Editing a nanobody against an HPr family phosphocarrier protein

The target was an HPr family phosphocarrier protein from Intestinimonas: MTTFPIQLTSVSDIKAFVDAASRLDCDVDVICGRYLVDGKSIMGLFSIDLSEPIHVQVQGSQAQADIFMRAIQKFLIK

The starting nanobody, numbered sequentially like the target, was: QVQLVESGGGLVQAEGSLRLSCLVSGDTFSNYSQGWYRQAPGKQREFVARIGPGGSIDYADSVRGRFTISKDNSKKTLYLQMGSLQPEDTAVYYCRLTSEFVYWGQGTQVTVSS

The two are predicted to dock like this:
């Protein structure tokens, strides 16, 4: 289980993130404060405060996490 | 507020069977995905079974043919029927429920002895 920080700042960013998450064959959880949001749910991501960095958990193998991180690399905080 | 309570775990001999239940309390059970995960000591949590939004069912290869996921919407309960259990199936089993938000149960221990 791999957890990493991201930043999403626009509707376009959210749509791109959800599209990438939906292509992954494992579950993706998004952590915002005390809430977990389904990373494959566009309604879920619109329901939380994205003004601060959020964290992603890939509920799969490290290989699946690596694939997803490459797909969303422009949102990664480094 | 949504809470998930797993039950039905315990000690069972190899080749035995167990039925896990996950009772959802609160005002919601409608979601897009309902599933089970497990975590053995020293290992990462791994996918076991899922009922998707359209009712499609998916299993990890390691349990396909031995485990059956089902649900009863009127009782707000998710089930995992586990058959032909092996020592390698020993783990804490978690239920997971999603809508816009994700909920995890606290887990139930399954121990399979040889």
């Amino acid at each position: 289980m791999t957890t990493f920080p991201i930043q999403l700042t626009s509707v376009s960013d959210i749509k791109a993130f959800v599209d990438a998450a939906s292509r992954l064959d494992c579950d993706v959880d998004v952590i915002c404060g005390r809430y977990l949001v389904d990373g494959k749910s566009i309604m879920g991501l619109f329901s939380i405060d994205l003004s601060e960095p959020i964290h992603v958990q890939v509920q799969g193998s490290q290989a699946q996490a690596d694939i997803f991180m490459r797909a969303i690399q422009k949102f990664l905080i480094k | 507020q949504v809470q998930l309570v797993e039950s039905g775990g315990g000690l069972v001999q190899a080749e035995g069977s167990l039925r896990l239940s996950c009772l959802v309390s609160g005002d919601t059970f409608s979601n897009y995905s309902q599933g089970w995960y497990r975590q053995a000591p020293g290992k990462q949590r791994e996918f076991v079974a899922r009922i998707g939004p359209g009712g499609s069912i998916d299993y990890a290869d390691s349990v396909r043919g031995r485990f059956t996921i089902s649900k009863d919407n009127s009782k707000k309960t998710l089930y995992l029927q586990m058959g032909s259990l092996q020592p390698e199936d020993t783990a804490v089993y978690y239920c997971r429920l999603t809508s816009e938000f994700v909920y995890w149960g606290q887990g139930t221990q399954v121990t399979v002895s040889s």

Every structure and outcome here reflects how a computational model saw the interface, and none was measured.

The first round tried p.Arg96Ser in the binder's CDR3, and the variant ranked far lower than the start. Arg96 had rested against target Asp27 and formed salt bridges with target Asp27 and Asp29. With serine, the model could not place the binder reliably, probably because a short, neutral side chain left this acidic patch without its countercharge.

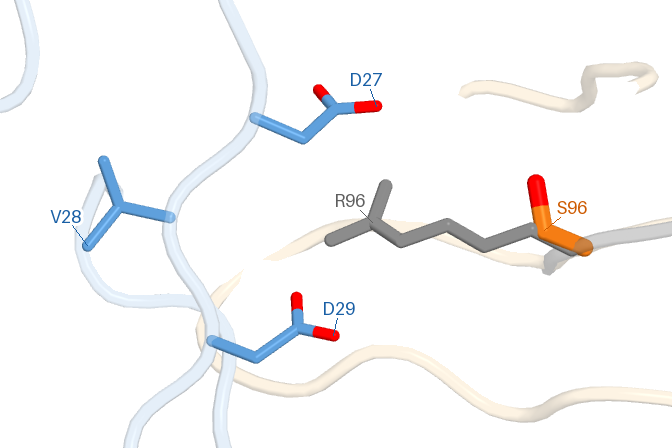
Binder p.Arg96Ser overlaid on the earlier pose, with the old side chain gray, the new one orange, and target Asp27, Val28 and Asp29 blue. Here and below, any dashes link polar atoms that lie close in one sampled model; only those that persist from model to model count as bonds in the text.

With p.Gln34Leu in CDR1, predicted affinity increased, and this variant became the working design. Neither side chain touched the target consistently. Elsewhere, binder Arg45 and Trp104 lost contact with target Gln59, and Trp104 lost its hydrogen bond to target Asp29. The contacts did not explain the gain.

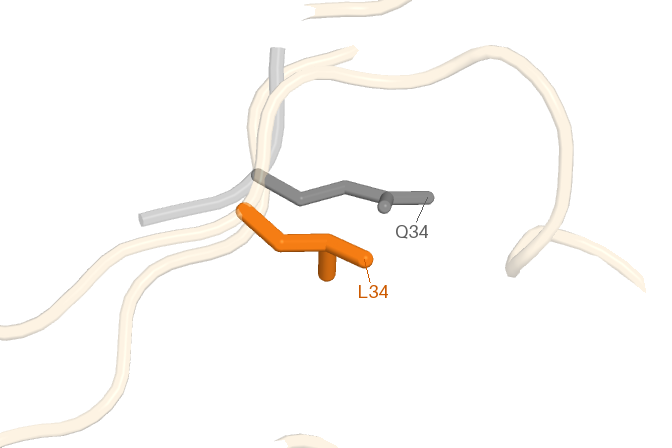
Binder p.Gln34Leu, with no target residue near enough to draw.

The CDR3 edit p.Phe101Leu ranked lower and was dropped. Phenylalanine had packed against target Tyr35 and Val37, whereas leucine reached only Val37. The smaller side chain probably covered this target strand less well than a broad ring.

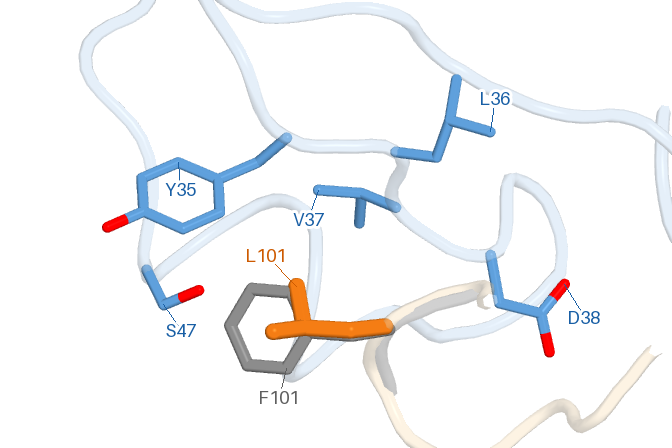
Binder p.Phe101Leu with target Tyr35 through Asp38 and Ser47.

Round four, p.Thr98Lys in CDR3, was predicted to be severely damaging. Thr98 had lain against target Asp38, and with lysine no dependable binding arrangement emerged. Although a positive charge might seem suited to an aspartate neighbor, the site may have lacked room for a long side chain.

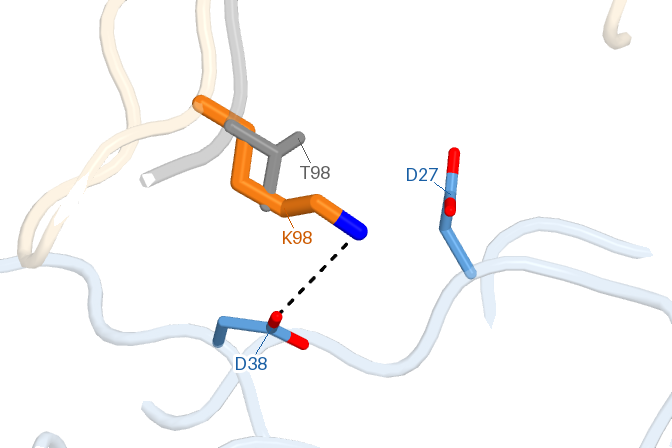
Binder p.Thr98Lys with target Asp27 and Asp38.

At the next position, p.Ser99Gly made the modelled interface deteriorate sharply. Serine and glycine each only grazed target Asp38, and binder Trp104 regained its packing against target Gln59, so the contacts offered no explanation. Glycine's backbone freedom may have loosened CDR3.

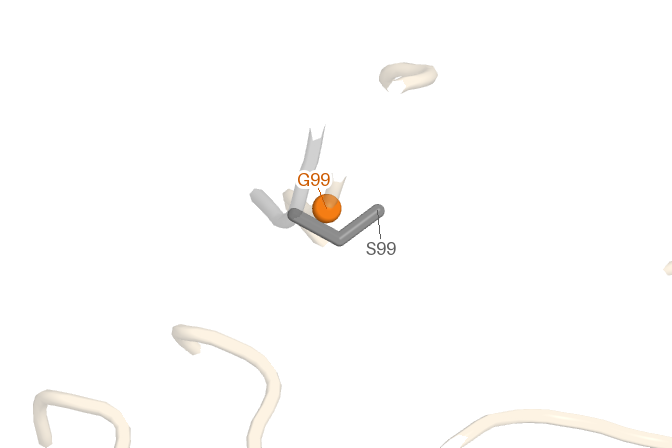
Binder p.Ser99Gly, with no target residue within drawing range.

The edit p.Thr98Arg ranked far below the working design. Threonine's contact with target Asp38 again gave way to an uncertain placement of the binder. Lysine and arginine are both long and positive, so these rounds could not separate the effect of size from that of charge.

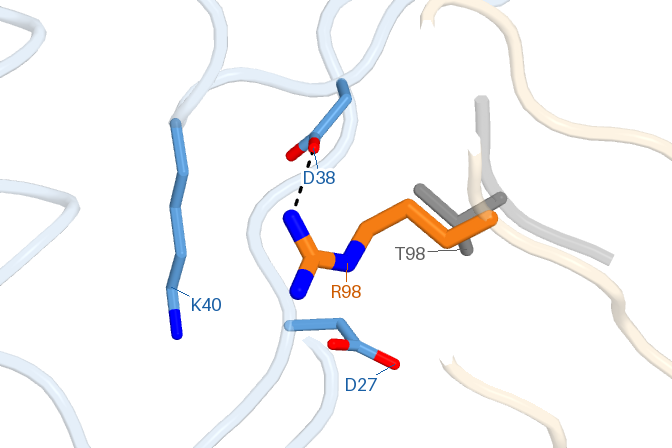
Binder p.Thr98Arg with target Asp27, Asp38 and Lys40.

After p.Arg96Leu, the nanobody was much less likely to bind, by the model. Leucine could not reproduce arginine's salt bridges to target Asp27 and Asp29, and the complex had no convincing geometry. Hydrophobic bulk apparently served this acidic patch as poorly as serine had.

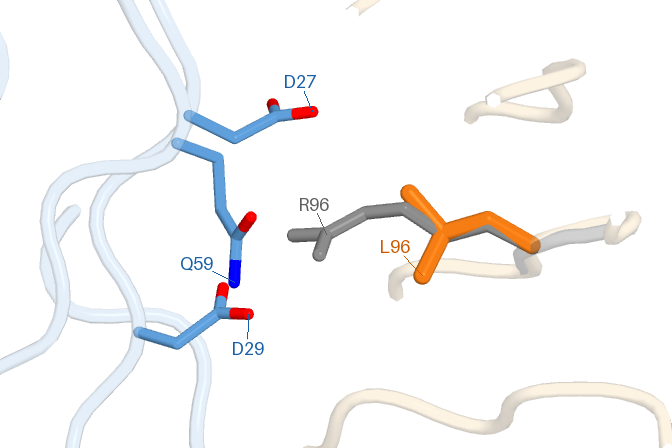
Binder p.Arg96Leu overlaid on the earlier pose, with target Asp27, Asp29 and Gln59.

In round eight, p.Phe29Ile in CDR1 was predicted to be tolerated, leaving the rank about level. Neither residue made a lasting contact with the target, consistent with a hydrophobic exchange outside the interface. The working design kept Phe29.

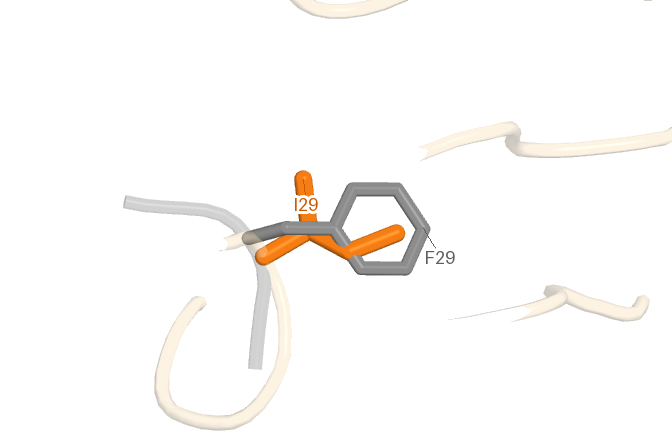
Binder p.Phe29Ile, with no target residue close enough to show.

With p.Glu100Asp in CDR3, the modelled interface improved, and the edit was carried forward. Glutamate had made a backbone-to-backbone hydrogen bond with target Asp38 and packed against Met43 and Gly44 in a target helix. Aspartate preserved these and added a hydrogen bond to target Ser41. Shortening the side chain by a methylene probably put the carboxylate in a better position to accept that bond.

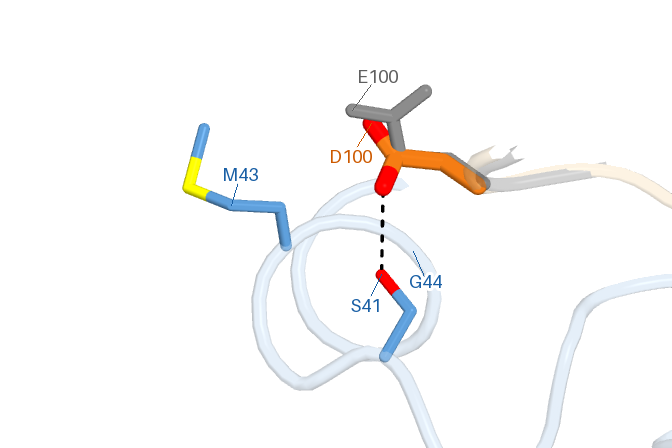
Binder p.Glu100Asp with target Ser41, Met43 and Gly44.

Round ten repeated p.Phe101Leu on the new working design, and predicted affinity decreased again. Leucine kept the contact with target Val37 but lost that with target Tyr35. Binder Arg45 and Trp104 recovered their contacts with target Gln59, which evidently did not compensate.

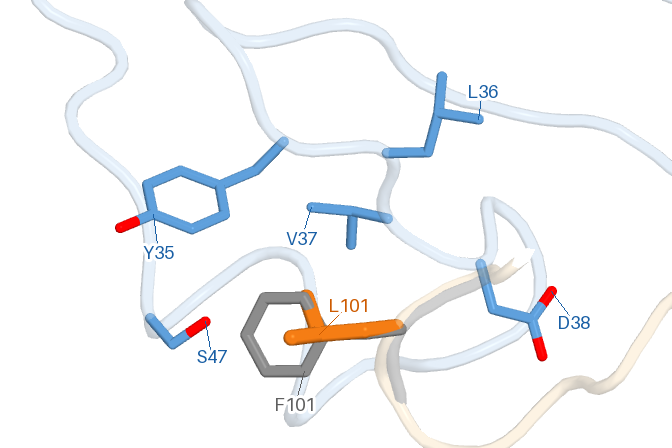
Binder p.Phe101Leu beside target Tyr35 through Asp38 and Ser47.

The edit p.Arg96Lys ranked about the same as the working design and was not adopted. Lysine gave up arginine's packing against target Asp27 but maintained the salt bridges to target Asp27 and Asp29. Nearby, binder Val102 gained contact with target Val37, while binder Phe101 lost contact with target Tyr35. Set beside serine and leucine, lysine suggested that positive charge mattered more here than exact shape.

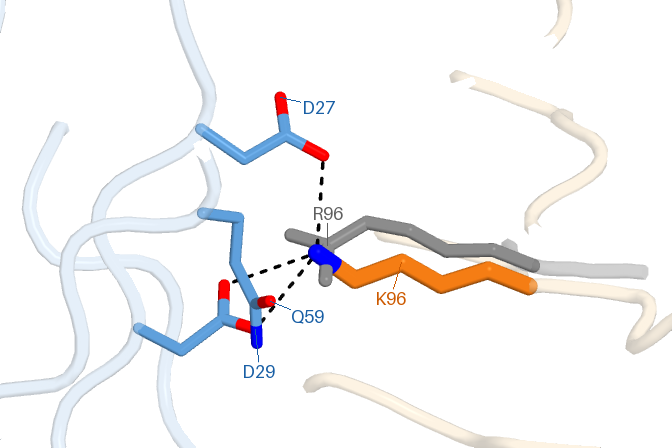
Binder p.Arg96Lys with target Asp27, Asp29 and Gln59.

With p.Asp100Leu, predicted affinity decreased steeply. The backbone bond to target Asp38 and the packing against target Met43 and Gly44 survived, but the hydrogen bond to target Ser41 disappeared. Because leucine resembles aspartate in shape, the loss pointed to a need for the polar tip.

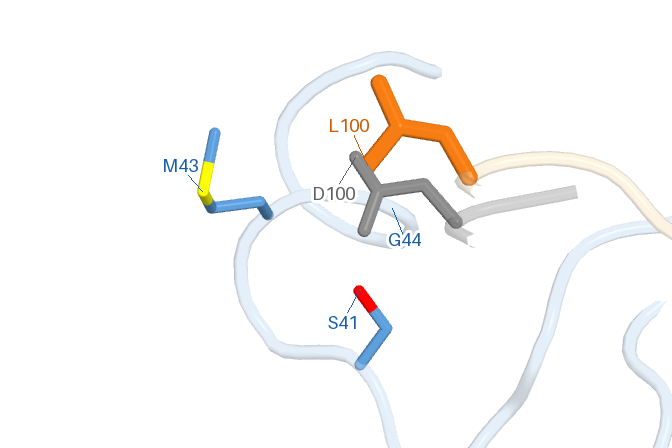
Binder p.Asp100Leu with target Ser41, Met43 and Gly44.

Next, p.Phe101Asn was predicted to be highly damaging. Without the ring that had lain against target Tyr35 and Val37, the model could not settle on a complex. Small, polar asparagine probably lacked even the partial hydrophobic cover that leucine had supplied.

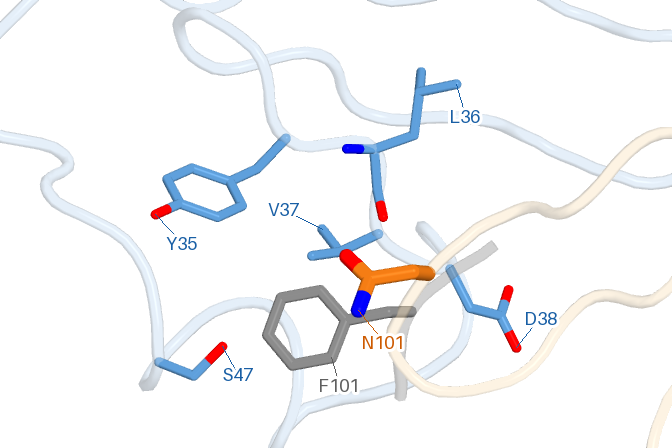
Binder p.Phe101Asn with target Tyr35 through Asp38 and Ser47.

Round fourteen introduced p.Asp100Arg, which ranked far lower. Arginine retained the contacts with target Asp38, Met43 and Gly44, but hydrogen-bonded to target Ser47 instead of Ser41. Binder Val102 also picked up target Val37. The new contacts apparently could not offset replacing a short acid with a long, positive side chain.

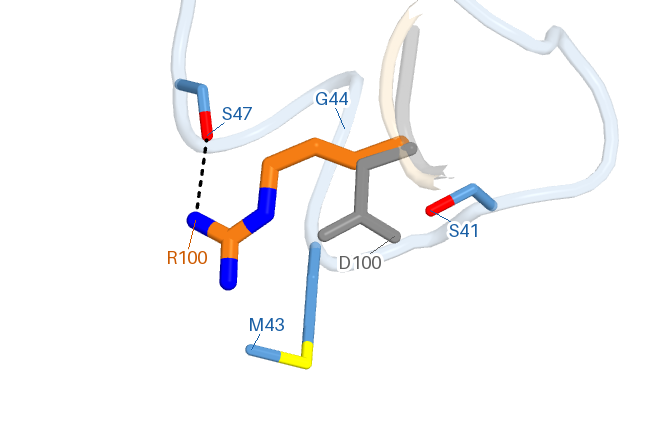
Binder p.Asp100Arg with target Ser41, Met43, Gly44 and Ser47.

Under p.Val102Thr in CDR3, the modelled interface deteriorated greatly. Valine had packed against target Asp29, Leu36 and Asp38 while pairing its backbone with that of Leu36. Threonine lost the Asp38 contact, kept the rest and added a hydrogen bond to Asp29. Burying a hydroxyl in place of a methyl group may have cost more in lost hydration than that bond repaid.

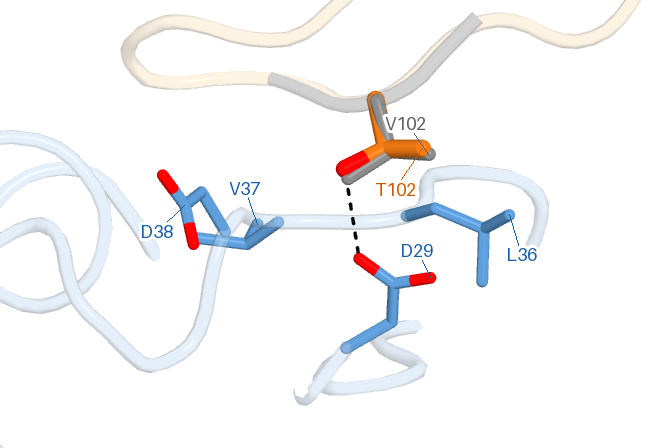
Binder p.Val102Thr with target Asp29, Leu36, Val37 and Asp38.

The p.Asp100Tyr variant was less likely to bind, by the model. Tyrosine held the backbone bond to target Asp38 and the packing against target Met43 and Gly44, but it too missed target Ser41, the probable cause of the decline. The contacts did not show why it cost less than leucine or arginine.

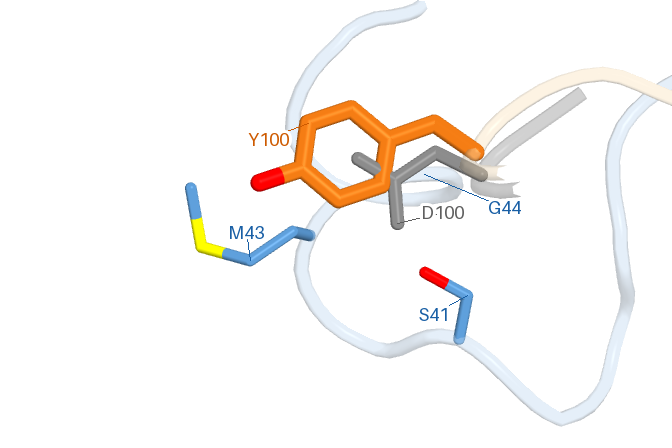
Binder p.Asp100Tyr with target Ser41, Met43 and Gly44.

For p.Phe101Tyr, predicted affinity was essentially unchanged, and the working design kept phenylalanine. Tyrosine stayed against target Val37, lost contact with target Tyr35 and formed a hydrogen bond to target Ser47. Since leucine had also lost Tyr35 and ranked lower, the retained ring, the new bond or both may have made the difference.

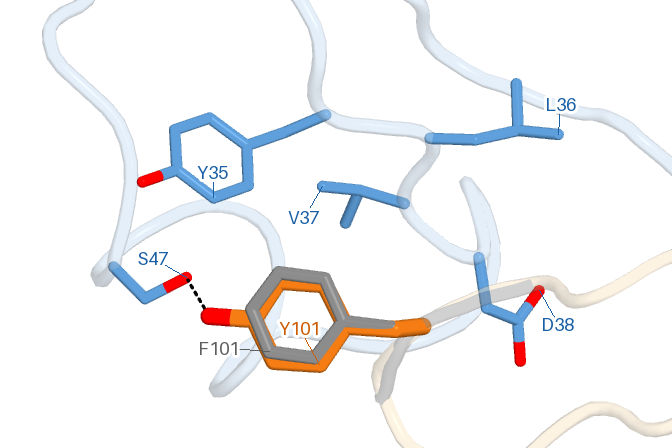
Binder p.Phe101Tyr with target Tyr35 through Asp38 and Ser47.

In round eighteen, p.Ser33Arg in CDR1 was predicted to be advantageous and was kept. Serine had made no persistent contact, whereas arginine formed salt bridges with target Asp27 and Asp38. Its length probably let it carry a positive charge to acidic residues beyond serine's reach.

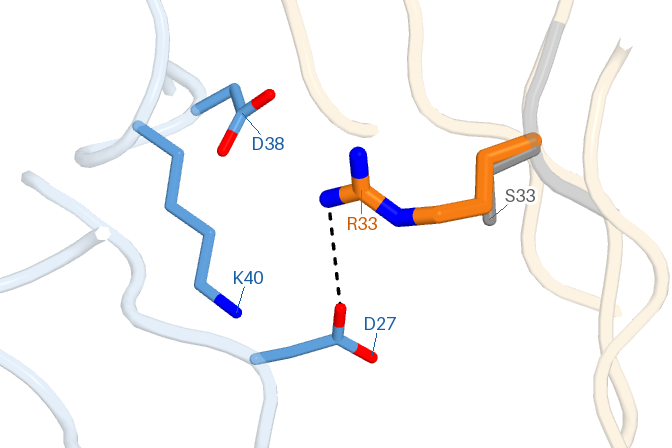
Binder p.Ser33Arg with target Asp27, Asp38 and Lys40.

The best design overall carried p.Ser33Arg/p.Gln34Leu/p.Glu100Asp, ranked far higher than the start and had a confidently predicted interface. Its sequence was: QVQLVESGGGLVQAEGSLRLSCLVSGDTFSNYRLGWYRQAPGKQREFVARIGPGGSIDYADSVRGRFTISKDNSKKTLYLQMGSLQPEDTAVYYCRLTSDFVYWGQGTQVTVSS

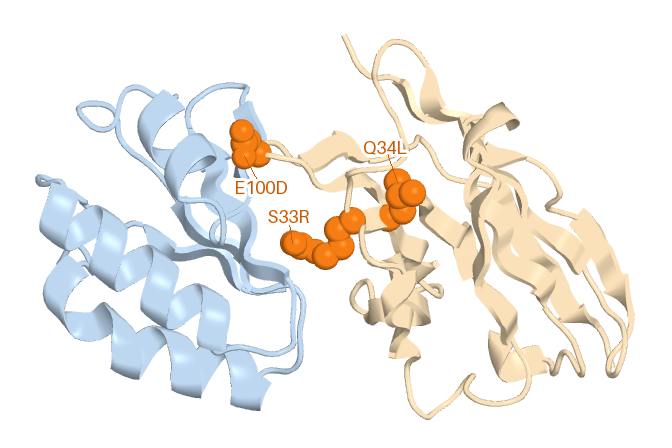
The whole final complex, with the target pale blue, the binder pale orange and side chains that differ from the start as orange spheres.

The predictions favored positive charge facing target Asp27, Asp29 and Asp38, supplied by binder Arg33, Arg50 and either arginine or lysine at position 96. Placement mattered, since both basic residues were severely damaging at binder position 98, where threonine was preferred. In the binder's framework, Tyr37 contacted target Asp27 and Gln59, and Gln44 contacted target Met1, although these positions, like Arg50, were never edited. Binder Leu34 was favored without any steady contact.

Along target Tyr35 to Asp38, the predictions favored a CDR3 that paired its backbone with the target strand and presented a short acid at position 100 for target Ser41, an aromatic ring at 101 over target Val37, and nonpolar valine at 102. In the binder, they argued against neutral residues at 96, long positive ones at 98, glycine at 99, hydrophobic or basic residues at 100, loss of the ring at 101 and a hydroxyl at 102.